# Changing a nanobody against a Thomasclavelia DUF3850 protein

The target is a DUF3850 domain-containing protein from Thomasclavelia, possibly just one domain of it.

Target sequence: MVHEKLKMKGRHEIMIKTHELDVTASKFSELLESNYKIIKQNDYEQNDYILFREIETVEEEVSYTSKSQLTQIKQIINDEGIKEGYVLAVLNKI

Starting nanobody, numbered sequentially: QVQLVESGGGLVQAGGSLRLSCAASGRTDNIDAMGWFRQAPGKEREFVAVVWLDNGNTDYAHSVKGRFTISRDNAKNTVYLQMNSLKPEDTAVYYCAVLVRESPRILYWYWGQGTQVTVSS

Backbone model:
């Protein structure tokens, strides 16, 4: 981790991680309507970015539709009302 | 290693325009996007604009939509930010940024040294 950041020697700031997540068309549409999303638990941290990429399945083949949405994590909530193994991400759409 | 060189910053009156440039050199085969972030004193660095290299799509922060335009020179690995109708709240250090794919699902933003933009009333 530290060694990868040092490969960018002309930079003085900590790199910000972007997580890439595939989402179905219906889940992608939900991003347009709300500022939060339930996602599978991972090493998410506040201020990380999530790049949501829309996928479609045609005859058992998964492909990207070219739709994407870059978001920034404002808060990660892991509370009693959320399924085990999942978190609620409060997002700022870019 | 990728290296980023920004230029075009300066002092401008409100309502004016500036054009920022950034050239990427070195390793560029794992870059998915080029863009701009900015940081005003005492504030966190914030996203401004991005262009996706594979399809040319662009995205903008809400605060700059309609005023700023990101574009790319395909031949030179150079990205530009045309900033119109500038406001004092646009005052910040502007960082050229590249989104580098480090693994199948993890990318990182890397920034240049930044160029100062100051918008006076």
């Amino acid at each position: 981790m530290v060694h990868e950041k040092l490969k960018m020697k002309g930079r003085h700031e900590i790199m910000i991680k972007t997580h890439e997540l595939d989402v179905t068309a219906s889940k992608f549409s939900e991003l347009l309507e709300s500022n939060y999303k339930i996602i599978k638990q991972n090493d998410y941290e506040q201020n990380d970015y999530i790049l949501f990429r829309e996928i479609e399945t045609v005859e058992e083949e998964v492909s990207y539709t070219s739709k994407s949405q870059l978001t920034q994590i404002k808060q990660i909530i892991n509370d009693e009302g959320i399924k085990e193994g999942y978190v609620l991400a409060v997002l700022n759409k870019i | 290693q990728v290296q980023l060189v920004e230029s075009g910053g300066g002092l401008v009156q409100a309502g004016g325009s500036l054009r920022l440039s950034c050239a990427a050199s070195g390793r560029t085969d794992n870059i998915d996007a080029m863009g701009w972030f900015r940081q005003a004193p005492g504030k966190e660095r914030e996203f401004v604009a991005v262009v996706w290299l594979d399809n040319g799509n662009t995205d903008y922060a809400h605060s700059v939509k309609g005023r700023f335009t990101i574009s790319r020179d395909n031949a030179k690995n150079t990205v530009y930010l045309q900033m119109n109708s500038l406001k004092p709240e646009d005052t910040a250090v502007y960082y050229c940024a590249v989104l580098v794919r480090e693994s199948p699902r993890i990318l990182y933003w890397y920034w240049g040294q930044g160029t100062q933009v100051t918008v006076s009333s």

All structures and binding outcomes here are computed predictions, not experimental measurements.

## Candidate 1

L99Y + R105H + Y108M badly underperforms the starting design, our reference, with no reliable binding pose. In the reference, CDR3's Arg105 forms salt bridges with target Glu20 and Asp22, Tyr108 lies against target Met15 and Lys17, and Leu99 grazes target Thr18. Histidine is shorter than arginine and mostly neutral, so lost charge pairing is a plausible cause.

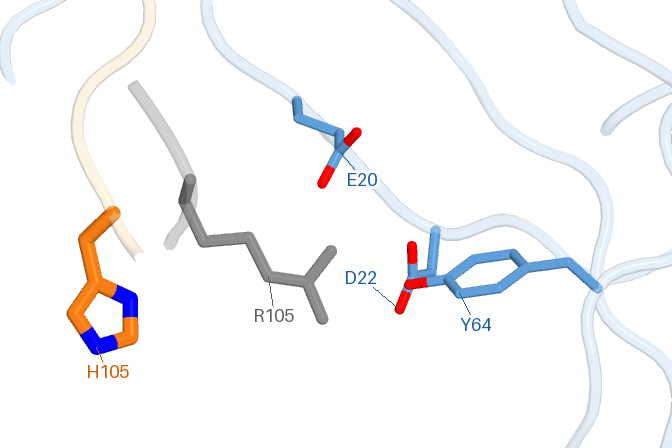
R105H overlaid on the reference pose near target Glu20, Asp22 and Tyr64, with the old side chain gray, the new one orange and target residues blue. Here and below, any dashes link polar atoms that lie close in one sampled model; the text goes by what most predictions agree on, which may be fewer bonds.

## Candidate 2

L107H + W109M is predicted to destabilize the complex severely, leaving its geometry uncertain. The original CDR3 residues hydrogen-bond backbone to backbone with target Thr18 and Ile16, respectively, and Trp109 rests on target Tyr49. The new side chains may support that pairing poorly.

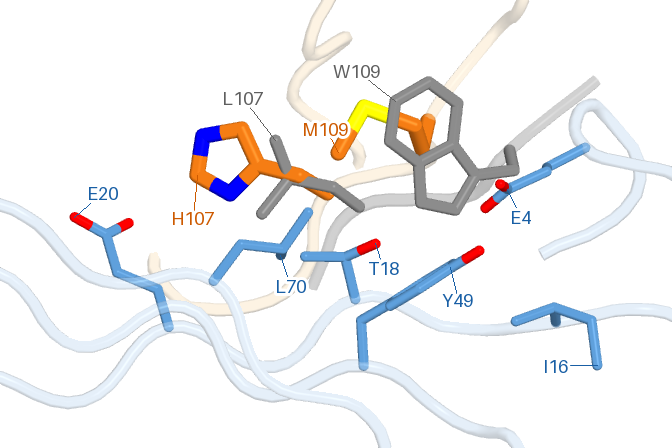
L107H and W109M beside target Ile16, Thr18 and Tyr49.

## Candidate 3

For W52A + L99T + P104R, the predicted effect is strongly negative, and no dependable pose emerges. Binder Leu99 and Pro104 only brush the target, whereas CDR2's Trp52 covers target Leu51. Alanine probably cannot replace that hydrophobic surface.

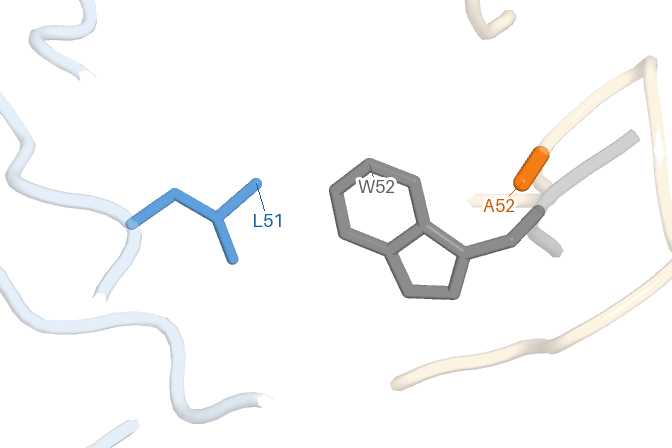
W52A next to target Leu51.

## Candidate 4

With L99A + P104S + I106M, predicted affinity is lower. Binder Ala99 loses touch with target Thr18, Ser104 still skims Glu20, and Met106 keeps target Lys17 but drops His19. The nanobody shifts, gaining framework contacts but losing the salt bridge from its Arg105 to target Glu20, which may explain the decline.

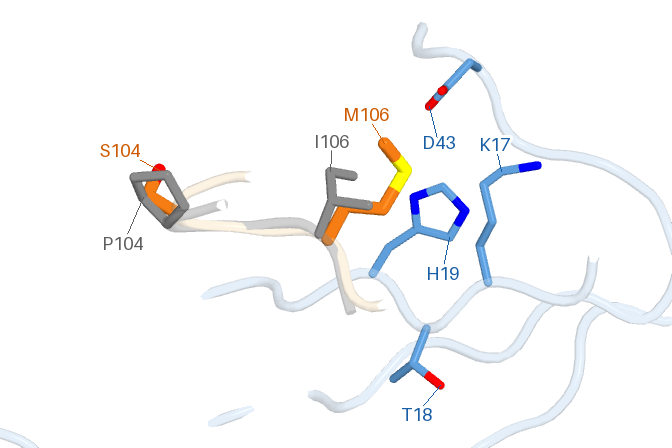
I106M and P104S near target Lys17, Thr18 and His19.

## Candidate 5

P104D + R105K outperforms the reference in silico and replaces it. Binder Lys105 preserves arginine's salt bridges to target Glu20 and Asp22 and its hydrogen bond to Tyr64, so either cation appears to fit. The contacts don't explain the gain: binder Asp104 puts a like charge near target Glu20.

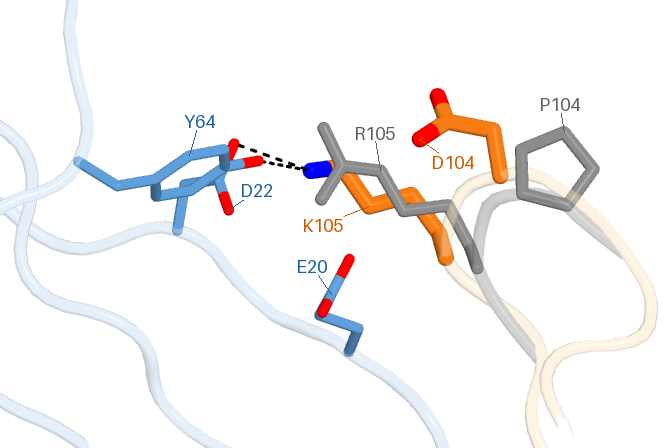
P104D and R105K with target Glu20, Asp22 and Tyr64.

## Candidate 6

Predicted affinity is far lower for N57L + L107Y + Y108R + W109E, which has no trustworthy pose. CDR2's Asn57 only grazes target Ser66, so the CDR3 changes are likelier causes. They put charges where aromatic rings meet target Met15, Ile16, Tyr49 and Leu70, a largely nonpolar surface.

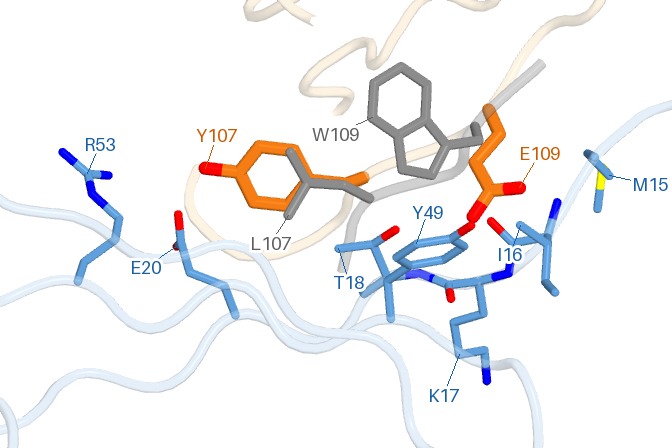
L107Y and W109E overlaid on the reference pose near target Ile16, Thr18 and Tyr49.

## Candidate 7

D32A + K105R + W109F is predicted to stabilize the complex and becomes the reference. CDR1 position 32 makes no lasting contact either way, and Arg105 retains lysine's partners. Binder Phe109 still meets target Tyr49 and Leu70 but loses the backbone bond to Ile16.

The smaller ring may let the nanobody settle differently. In the shifted pose, framework Phe37 reaches target Leu70 and Ile94, binder Trp52 reaches target Arg53, and the like-charge pairing of binder Asp104 disappears.

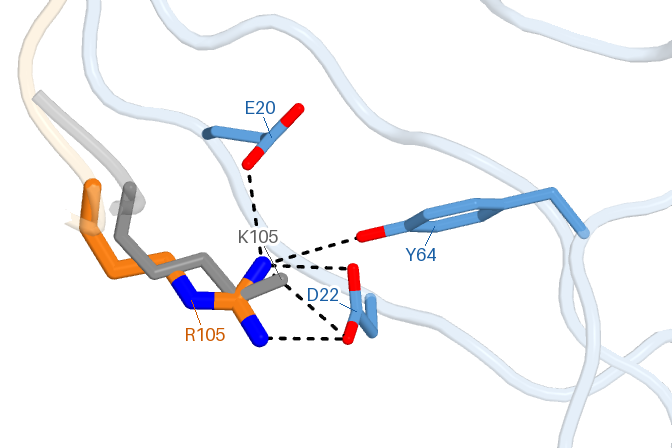
K105R facing target Glu20, Asp22 and Tyr64.

## Candidate 8

L99F + D104P + I106V leaves predicted affinity about the same, so the reference stays. Binder Phe99 extends beyond target Thr18 to Leu51 and Leu70, and Pro104 skims Glu20 as aspartate did. However, binder Val106 loses target His19, and as the pose moves, binder Arg105 releases target Tyr64. Gains and losses may cancel.

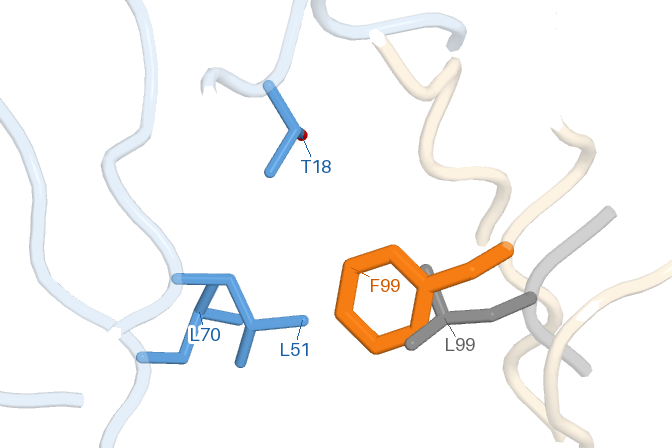
L99F among target Thr18, Leu51 and Leu70.

## Candidate 9

The predicted effect of N55Q + Y110L is negative. CDR2's Gln55 gains only a faint touch on target Tyr64, while CDR3's Leu110 gives up tyrosine's contact with target His3. Binder Arg105 also loses its bond to target Tyr64, and a new one from framework Trp111 to target Glu4 apparently fails to compensate.

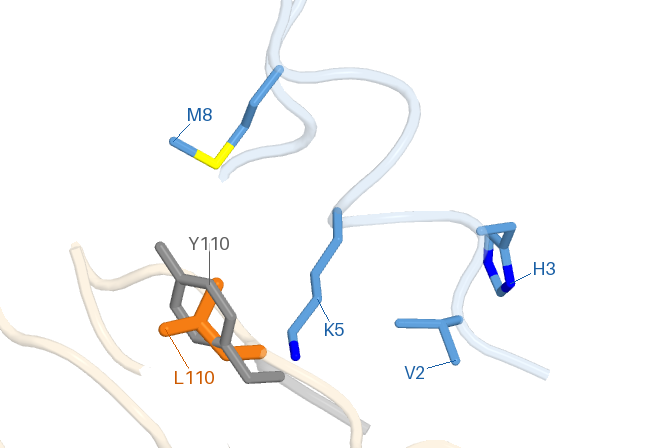
Y110L near target Val2, His3 and Lys5.

## Candidate 10

L107W + Y108F + Y110W underperforms by a wide margin in silico, with no convincing pose. Tryptophan may be too bulky at binder position 107, where leucine pairs with the backbone of target Thr18. The other changes disturb residues lying against target Met15, Ile16, Lys17 and His3, so the cause is unresolved.

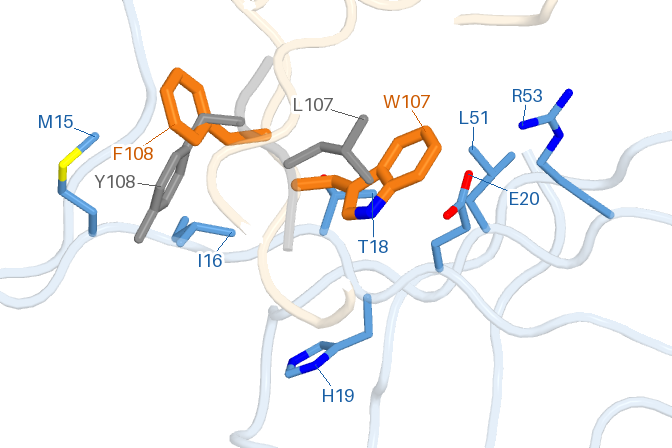
L107W and Y108F overlaid on the reference pose near target Met15, Ile16 and Thr18.

## Candidate 11

D29S + D54E + L99F + F109L has higher predicted affinity and is carried forward as the reference. CDR1 position 29 stays off the interface. In CDR2, the longer Glu54 gains a salt bridge to target Arg53. Binder Phe99 again spans target Thr18, Leu51 and Leu70, while Leu109 keeps Tyr49 but leaves Leu70.

Elsewhere, binder Thr58 and Trp111 gain hydrogen bonds to target Ser66 and Tyr49, respectively. A larger residue at 99 and a smaller one at 109 may share the hydrophobic patch well, though no change is tested alone.

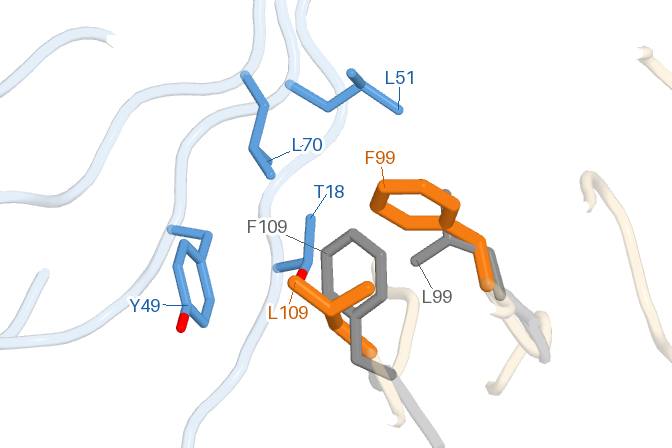
L99F and F109L against target Thr18, Tyr49, Leu51 and Leu70.

## Candidate 12

L107M + L109F underperforms in silico. Binder Met107 keeps its backbone bond and adds contacts with target Glu20 and Leu51. Binder Phe109 trades target Tyr49 for Leu70, and framework Trp111 loses both. With phenylalanine now at binder position 99, another ring at 109 may crowd the patch.

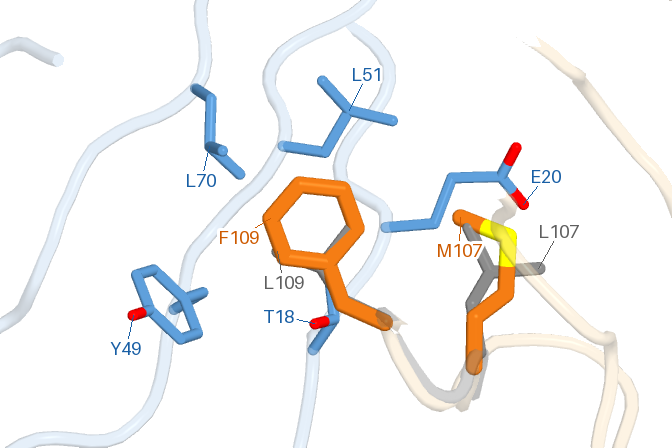
L107M and L109F near target Thr18, Tyr49, Leu51 and Leu70.

## Candidate 13

W52R + T58Y + R105H + Y110M has a strongly negative predicted effect and no reliable placement. Binder position 105 again loses its dependable positive charge, and arginine at 52 could repel target Arg53. The other changes affect a backbone bond to target Ser66 and a faint contact with Met15.

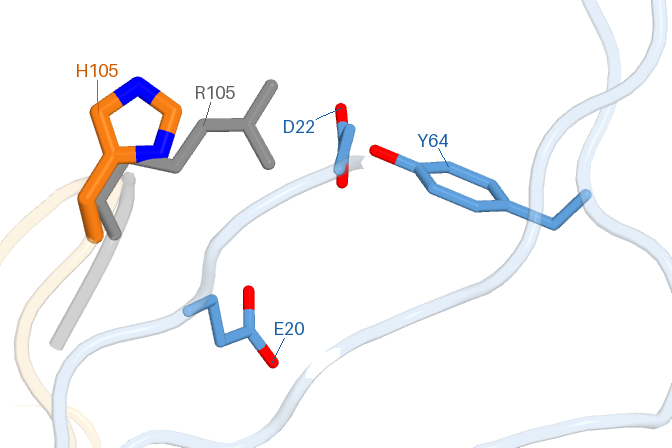
R105H opposite target Glu20, Asp22 and Tyr64.

## Candidate 14

Predicted affinity drops sharply with D104N + R105F + Y110W, and the pose is undetermined. Binder positions 104 and 110 hardly touch the target in the reference. That points toward Phe105, which cannot form salt bridges with target Glu20 and Asp22.

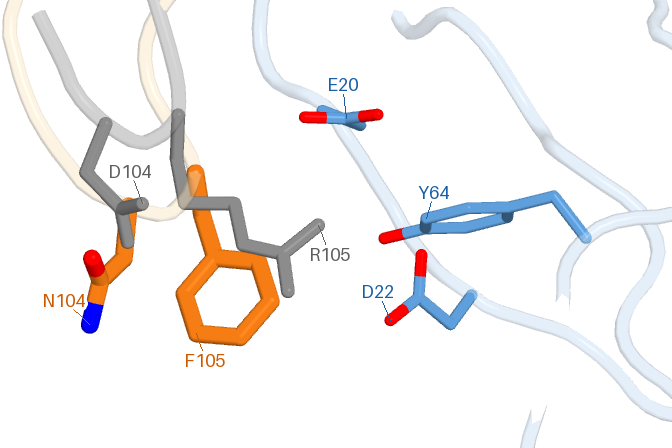
D104N and R105F by target Glu20, Asp22 and Tyr64.

## Candidate 15

E54W + D59T + Y108W is predicted to destabilize the complex greatly, yielding no credible pose. Binder Trp54 cannot keep the salt bridge to target Arg53, and Trp108 may fit poorly against target Met15, Ile16 and Lys17. D59T also alters a CDR2 contact with target Ser66.

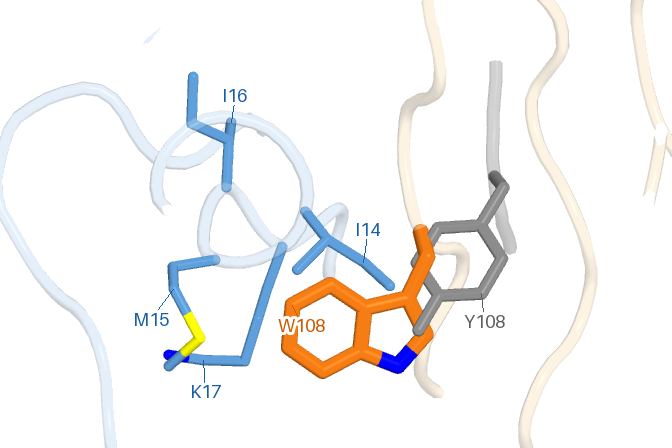
Y108W alongside target Met15, Ile16 and Lys17.

## Candidate 16

With E54D + R105G + L109F, predicted affinity is much lower and the arrangement unclear. Binder Asp54 and Phe109 both appear in earlier well-defined complexes, so Gly105 is the main suspect. It offers target Glu20 and Asp22 no side chain and may loosen the loop.

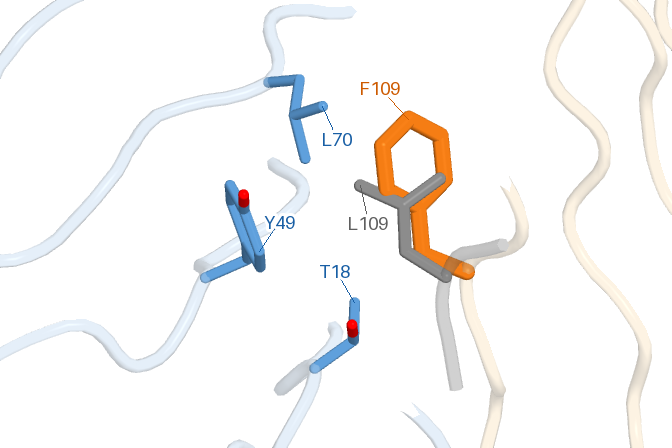
L109F near target Thr18, Tyr49 and Leu70.

## Candidate 17

E54A + F99L + R101A + I106V underperforms heavily in silico, without a settled pose. The alanines remove two charged partners: binder Glu54 for target Arg53, and CDR3's Arg101 for target Glu20. Smaller side chains at 99 and 106 probably thin the packing too.

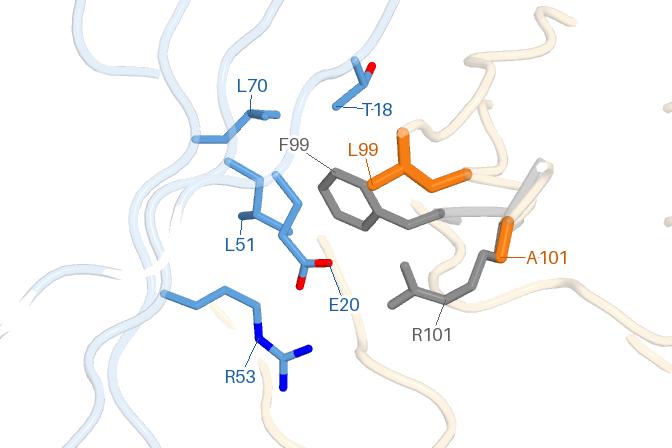
F99L and R101A around target Glu20, Leu51, Arg53 and Leu70.

## Candidate 18

The predicted effect of W52Q + F99Q is severely negative, and no pose can be trusted. Both original binder rings cover target Leu51, with Phe99 also reaching Leu70. Polar glutamines are likely poor partners for these leucines.

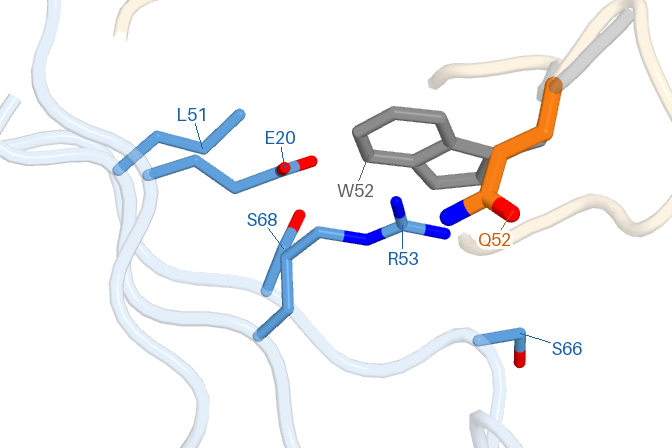
W52Q overlaid on the reference pose near target Leu51 and Arg53.

## Candidate 19

D59S + L107F + Y108F + Y110W lowers predicted affinity. Binder Ser59 bonds to the backbone of target Ser66, and Phe107 adds contacts with target Glu20 and Leu51. However, binder Phe108 loses target Ile16, and Trp110 makes no lasting contact. The polar links from binder Glu54, Thr58 and Trp111 also disappear, perhaps outweighing the extra packing.

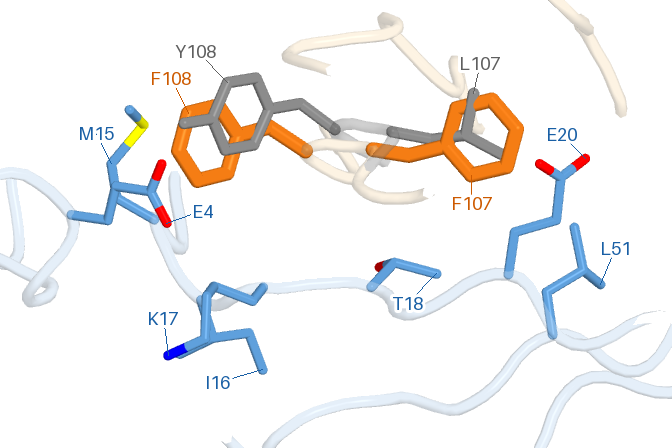
L107F and Y108F along target Met15, Ile16, Thr18 and Leu51.

## What this target wants

Candidate 11 is the best overall, far outperforming the start in silico with a confidently modelled interface. It carries D29S + D32A + D54E + L99F + P104D + W109L.

Its sequence: QVQLVESGGGLVQAGGSLRLSCAASGRTSNIAAMGWFRQAPGKEREFVAVVWLENGNTDYAHSVKGRFTISRDNAKNTVYLQMNSLKPEDTAVYYCAVFVRESDRILYLYWGQGTQVTVSS

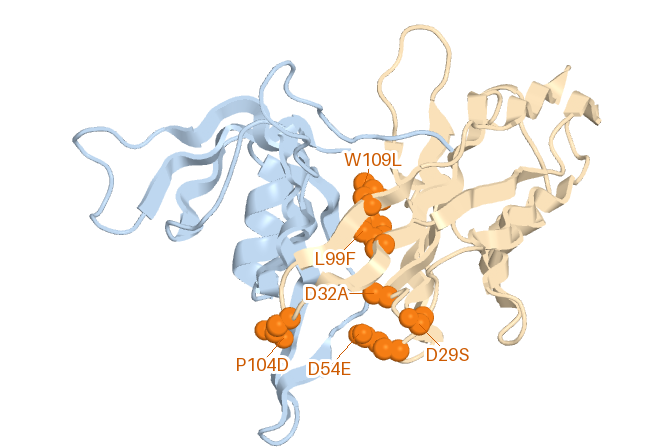
The whole final complex, target pale blue and binder pale orange, with side chains that differ from the start as orange spheres.

The predictions favor a CDR3 whose positions 105 and 107 pair with the backbone of target Glu20 and Thr18. Binder position 105 suits arginine or lysine, facing target Glu20 and Asp22, with Arg101 also engaging Glu20. Along this stretch, the best design keeps Ile106, Leu107 and Tyr108.

They also favor hydrophobic cover for target Tyr49, Leu51, Leu70 and Ile94, supplied by binder Trp52, Phe99, Leu109 and framework Phe37 and Trp111. Binder Glu54 adds an acidic partner for target Arg53.

They disfavor losing the charge at binder position 105, replacing Trp52, enlarging Leu107, putting charges at 108 and 109, or combining phenylalanines at 99 and 109 in the best design. Every candidate combines changes, so these preferences remain inferences.